User: The target is FAR-RED IMPAIRED RESPONSE 1-like from Cannabaceae, possibly a single domain: MSHVALQSGGYERIPCQLQDVYNRVASAKREEKIETDSEGALGFLDCLAEKDPNFFVVYQVDEENQLANLFWADGNSHVEYVAFGDVLGFDTTYMKNEYNKPLTVLIGVNHHFNTCIFGFALLLHEKLPSYCWLLQKFLECRGDKKPNVVVTDKDVAMKQAIMEQMPDVTHRLCA
The starting design is a 64-residue minibinder: PPRELLRLAIELVEMIENFSPEELANYDIEDPDETEEQRVRREIIRGLVKFAEAILDEYDAASQ

Structure prediction before any mutation:
Amino acid sequence: MSHVALQSGGYERIPCQLQDVYNRVASAKREEKIETDSEGALGFLDCLAEKDPNFFVVYQVDEENQLANLFWADGNSHVEYVAFGDVLGFDTTYMKNEYNKPLTVLIGVNHHFNTCIFGFALLLHEKLPSYCWLLQKFLECRGDKKPNVVVTDKDVAMKQAIMEQMPDVTHRLCA
Amino acid sequence: PPRELLRLAIELVEMIENFSPEELANYDIEDPDETEEQRVRREIIRGLVKFAEAILDEYDAASQ
Repeated sequence: MSHVALQSGGYERIPCQLQDVYNRVASAKREEKIETDSEGALGFLDCLAEKDPNFFVVYQVDEENQLANLFWADGNSHVEYVAFGDVLGFDTTYMKNEYNKPLTVLIGVNHHFNTCIFGFALLLHEKLPSYCWLLQKFLECRGDKKPNVVVTDKDVAMKQAIMEQMPDVTHRLCA
Repeated sequence: PPRELLRLAIELVEMIENFSPEELANYDIEDPDETEEQRVRREIIRGLVKFAEAILDEYDAASQ
């Protein structure tokens, strides 16, 4: 990645918000060598949700108390779900990284037939328990509003999770 | 602990870095000629950056 200085909002620049994230992560990595311990990350994630009422975050830890399942959504995704949540889709094709958990993107279609994003998930596995957890938390996030139709790839575990968590919803496969 | 927040922020940055340099340079700019797939990828980058920033805000507060 080139570090050429930006002179306009163009192809060679690094947007300020992204550059700030890079700088803060680099700075925090250096500080990690100087030991400081505090109470668990679970409390900090809860504080994040309380500080921004439009931001929803929920998580699940594994038997070793490490982050296993995570779902988050911002306030814009809430507004879009209220307006367009009749059709809900799940897509993992946008991020394929052998070294990281796959990113699941919860999507819909707006009134212009464009894709809109309802939220993001990092799941421990692509199996029934994680999918059931995701569906439960997504519905909790959205105040009991259920979609009319759910569209997924040909994942058997996701189909089963939909049957268990949303029994009245029509399930369709996306080609 | 603050280390778990930093670990999550690092993971988010790693996901962000899977996008091409061109996508990362332009994720905050609407392009009327972009495809729907390009627009959605742009929105995914925006979502990842926003969440990473929120996590880092909590990390910084915990480190005070």
What is the site like?

Expert: The binder's first and third helices meet a target helix bearing L18, V21 and R24, strands bearing L70, W72 and T115, and a loop around M95. All structures and binding effects here are computed predictions, not measurements. Each candidate is compared with the incumbent, the best design so far.

User: Would the binder with E4Y and N18Q bind better or worse?

Expert: About the same, by prediction. In the first helix, Y4 extends the glutamate's contact with target A41 to L42 and L45, while Q18, like the asparagine, rests against target M95. Neither change is kept.

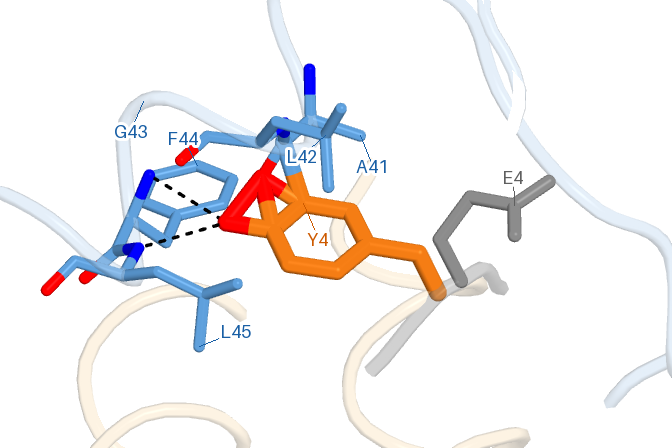
E4Y, with the old side chain gray, the new one orange, and target residues A41 to L45 blue. In every panel, a dashed line is a polar contact in that particular model; the text follows the consensus of the predictions, so the two can differ.

User: Does P2R with Y59H bind less or more avidly?

Expert: About equally in the model, so the incumbent stays. Near the binder's tip, R2 only grazes the proline's partner, target F44, and third-helix H59 loosens contact with target A28. New contacts, including binder P1 against target F44, may compensate.

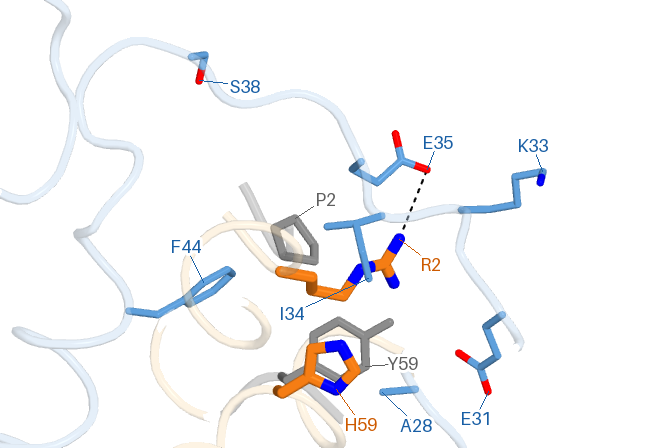
P2R and Y59H with target A28, E35 and F44.

User: Is L24Q with E36K worth trying?

Expert: Probably not; predicted binding falls. Second-helix Q24 retains target L18 and adds a hydrogen bond to Y22. Third-helix K36, however, loses the glutamate's hydrogen bonds to target T115, and binder D28 loses its salt bridge to target R13. Those polar losses may explain the drop.

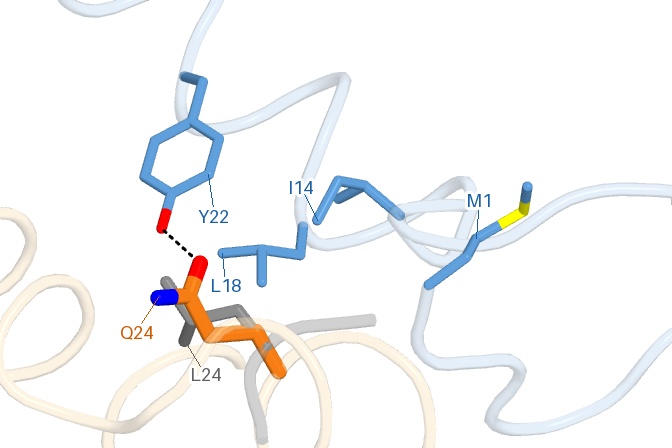
L24Q with target I14, L18 and Y22.

User: Should E11I with N18Q keep, gain or lose binding?

Expert: It is expected to keep it, and is not adopted. First-helix position 11 only brushes target L122 as either glutamate or isoleucine, and Q18 again preserves the contact with target M95.

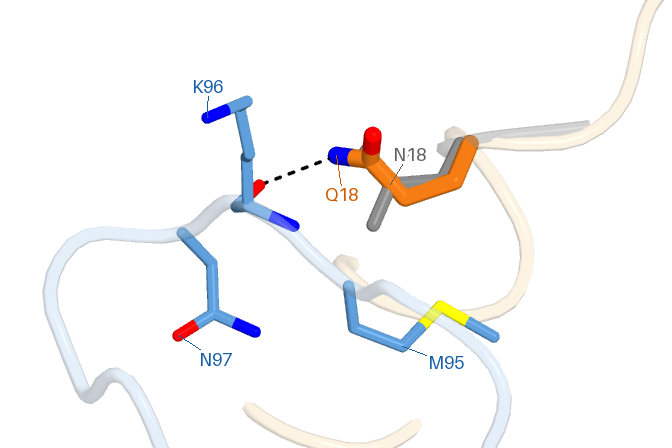
N18Q with target M95, K96 and N97.

User: If I introduce E53D and L56K, does binding go down?

Expert: Yes, it is predicted to drop. In the third helix, the shorter D53 loses a hydrogen bond to target Q17. L56 lies against target V21, R24 and V25, whereas K56 merely skims D20, and the binder shifts. Lysine plausibly suits neither the valines nor the arginine, though either change could contribute.

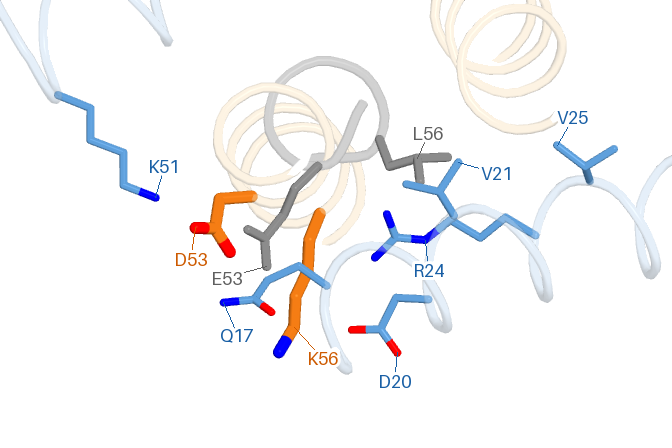
E53D and L56K with target Q17, D20, V21, R24 and V25.

User: Would R3K with F51A bind better or worse than the incumbent?

Expert: Better, by prediction, and this candidate becomes the incumbent. Position 3 has little target contact either way. Third-helix F51 touches target L48, F55, L70 and W72; alanine retains only W72. Binder G47 gains a backbone hydrogen bond to that tryptophan, and the binder's first residues trade target A41 and F44 for N65 and Q66. Less bulk may let the helices settle differently, but neither change is tested alone.

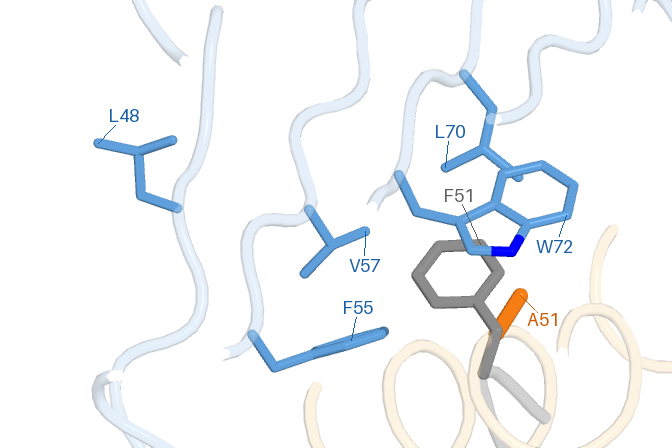
F51A with target L48, F55, L70 and W72.

User: Does adding P1T and A52Y make it bind less or more avidly?

Expert: Less avidly, in the model. T1 gives up the terminal proline's contact with target N65. Third-helix A52 sits against target V21, while tyrosine only grazes V25. The binder shifts, and its first helix loses contacts with target Y22, K29 and E32, suggesting that the ring does not fit.

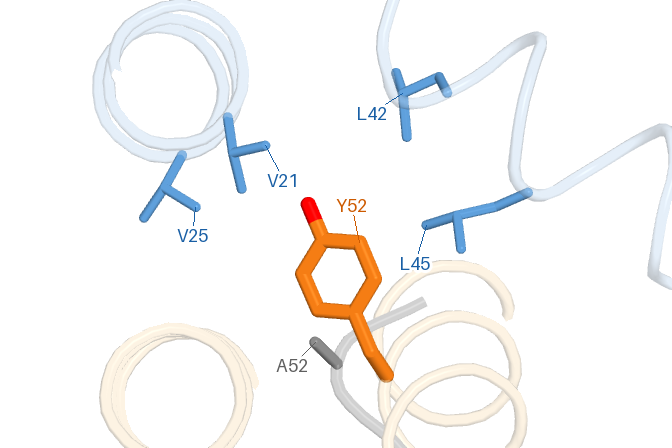
A52Y with target V21, V25, L42 and L45.

User: Are E4Y and N18Q worth trying on this incumbent?

Expert: Probably, yes. A gain is predicted, and both carry forward. Where E4 touches target Q66, Y4 lies against target Y59, V61 and N65. N18 now only brushes the target loop, but the longer Q18 contacts M95 and hydrogen-bonds to the K96 backbone. The same pair is neutral on the starting design, so its value seems to depend on how the binder sits.

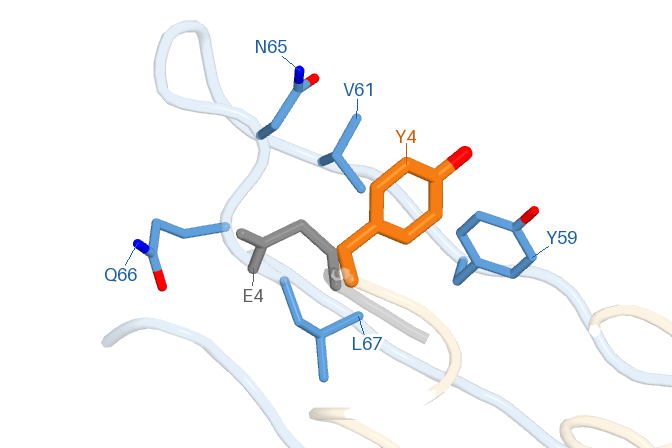
E4Y with target Y59, V61, N65 and Q66.

User: Should E11I with V49I keep, gain or lose binding?

Expert: It is expected to keep it; the incumbent stands. I11 swaps a hydrogen bond to target N97 for contact with Y99, perhaps an even trade. Third-helix I49 meets target Q17 and L18 just as valine does.

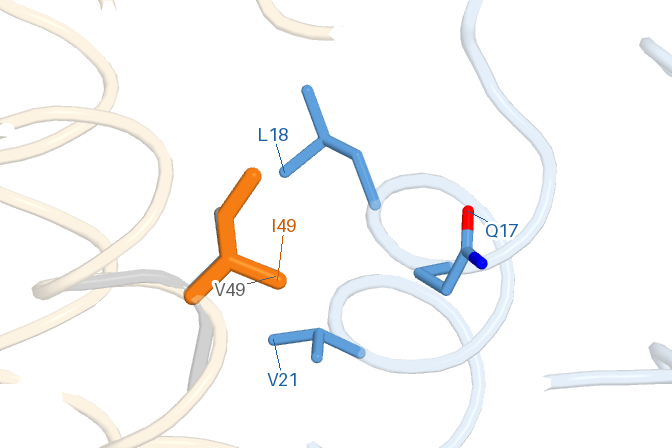
V49I with target Q17, L18 and V21.

User: If I introduce E14R and A51M, does binding go down?

Expert: No, predicted binding holds steady, and neither is kept. First-helix R14 turns a like-charge pairing with target E98 into a salt bridge, but approaches the target's positive K29. M51 reaches beyond target W72 to V57 and L70, so a larger, flexible side chain appears tolerable here.

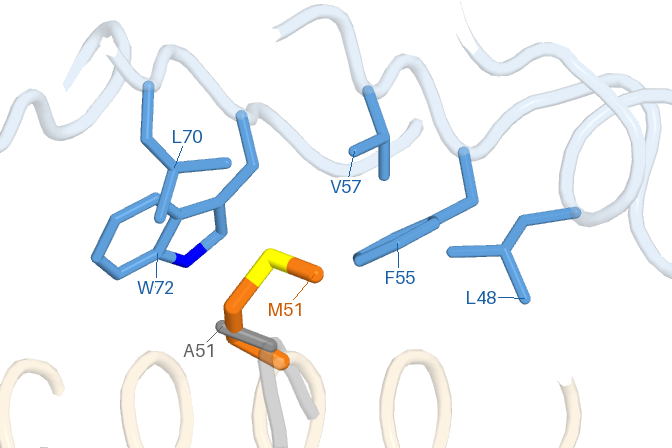
A51M with target V57, L70 and W72.

User: Would M15L with P21M bind better or worse?

Expert: Neither, by prediction, so the incumbent remains. First-helix L15 retains target M95 and L122 but lacks methionine's reach to N97 and L103. Second-helix position 21 has no stable target contact with either residue.

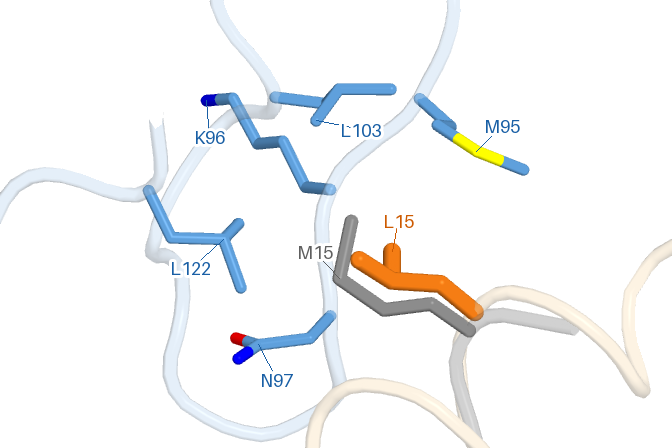
M15L with target M95, N97, L103 and L122.

User: Does V13W with A51M bind less or more avidly?

Expert: Less avidly, as modelled. First-helix V13 touches target Y22; tryptophan adds target L6, L18, V21 and V25, while binder E11 loses its hydrogen bond to target N97. M51 again adds target V57 and L70. Since it is tolerated alongside E14R, crowding by tryptophan is the likelier cause.

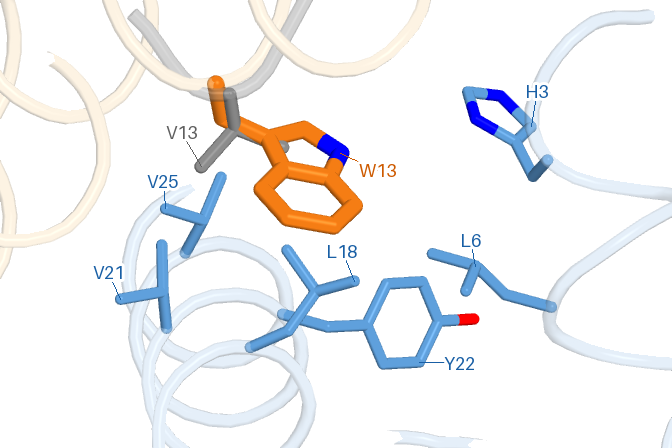
V13W with target L6, L18, V21, Y22 and V25.

User: What about L5V with E36H? Worth it?

Expert: Probably not; predicted binding falls sharply. The shorter V5 in the first helix nearly loses the leucine's contact with target Y59. H36 gives up the glutamate's hydrogen bond to target N114 but still touches it and forms hydrogen bonds to T115. These contacts do not explain so large a loss.

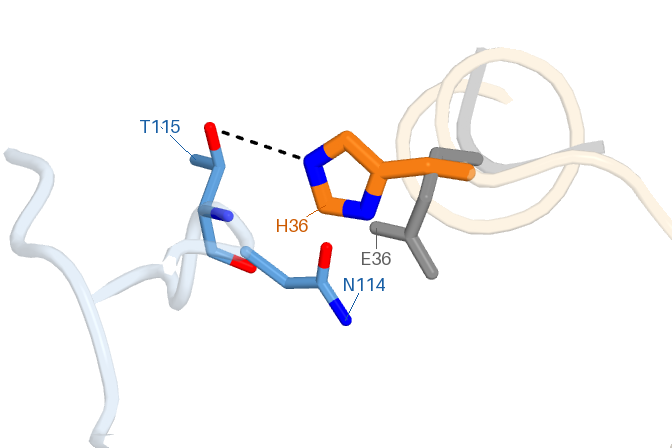
E36H with target N114 and T115.

User: Should L6R with R7P keep, gain or lose binding?

Expert: It is expected to keep it, without displacing the incumbent. L6 rests on target A28 and E32; R6 lies along A28 and K29 and hydrogen-bonds to the A28 backbone. Binder R7 only skims target Q66, so P7 has little contact to lose. Proline often disrupts helices, but may be tolerated this early in one.

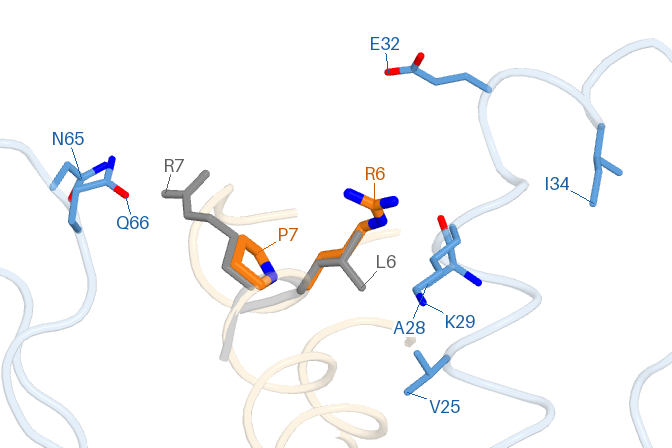
L6R and R7P with target A28, K29, E32 and Q66.

User: If I introduce L8I and K50L, does binding go down?

Expert: No, it holds steady in the model, and neither is adopted. First-helix I8 retains target L67 and trades L70 for target Y59. Third-helix L50 loses the lysine's salt bridges to target D52 and D74 but still meets F55, suggesting those bridges are dispensable here.

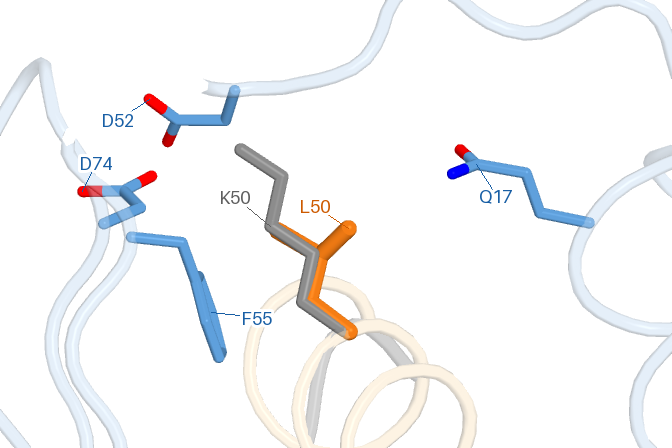
K50L with target D52, F55 and D74.

User: Would K50R with A54G bind better or worse?

Expert: Worse, by prediction. R50 retains target D52 and F55 but loses the D74 bridge, while G54 nearly loses the alanine's contact with F55. Because the K50L candidate tolerates losing both bridges, glycine is the likelier cause: it removes a methyl group and may loosen the third helix.

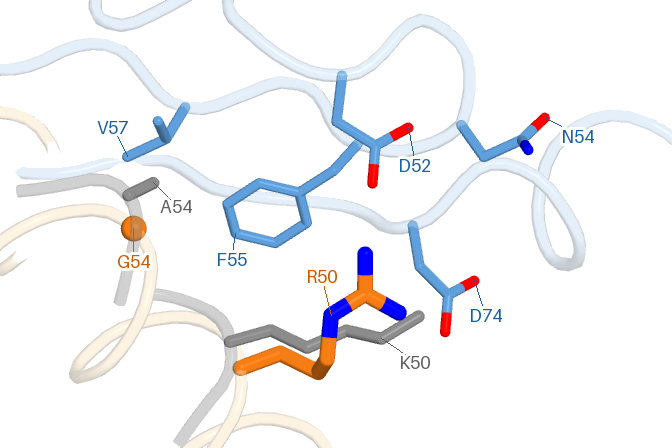
K50R and A54G with target D52, F55 and D74.

User: Which design is best overall?

Expert: The one carrying R3K, E4Y, N18Q and F51A: PPKYLLRLAIELVEMIEQFSPEELANYDIEDPDETEEQRVRREIIRGLVKAAEAILDEYDAASQ
It is predicted to bind far better than the start, with a confidently modelled interface.

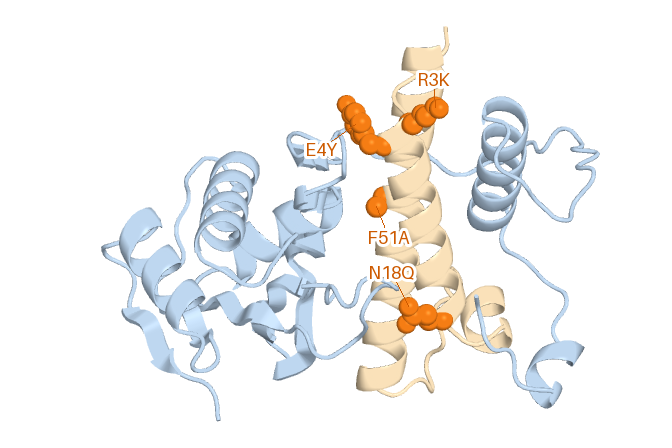
The final complex, with the target pale blue, the binder pale orange and the changed side chains as orange spheres.

User: What does this target want from a binder?

Expert: The predictions favor a nonpolar core with polar edges. Binder V13, I16, A52 and L56 cover the target helix from L18 to V25, while binder L8, L12, M15, L48 and A51 cover target L70, W72 and M95. Binder D28, D57 and D60 pair with target arginines, and binder E36 hydrogen-bonds to target N114.

The predicted gains come in pairs: small A51 with K3, then, on that background, aromatic Y4 near target Y59 with the long amide of Q18 near target K96. Paired changes leave blame uncertain, but the predictions argue against large rings at binder positions 13 and 52, lysine at 56, glycine at 54, and replacing E36, especially while shortening L5. Extra contacts alone do not ensure better predicted binding.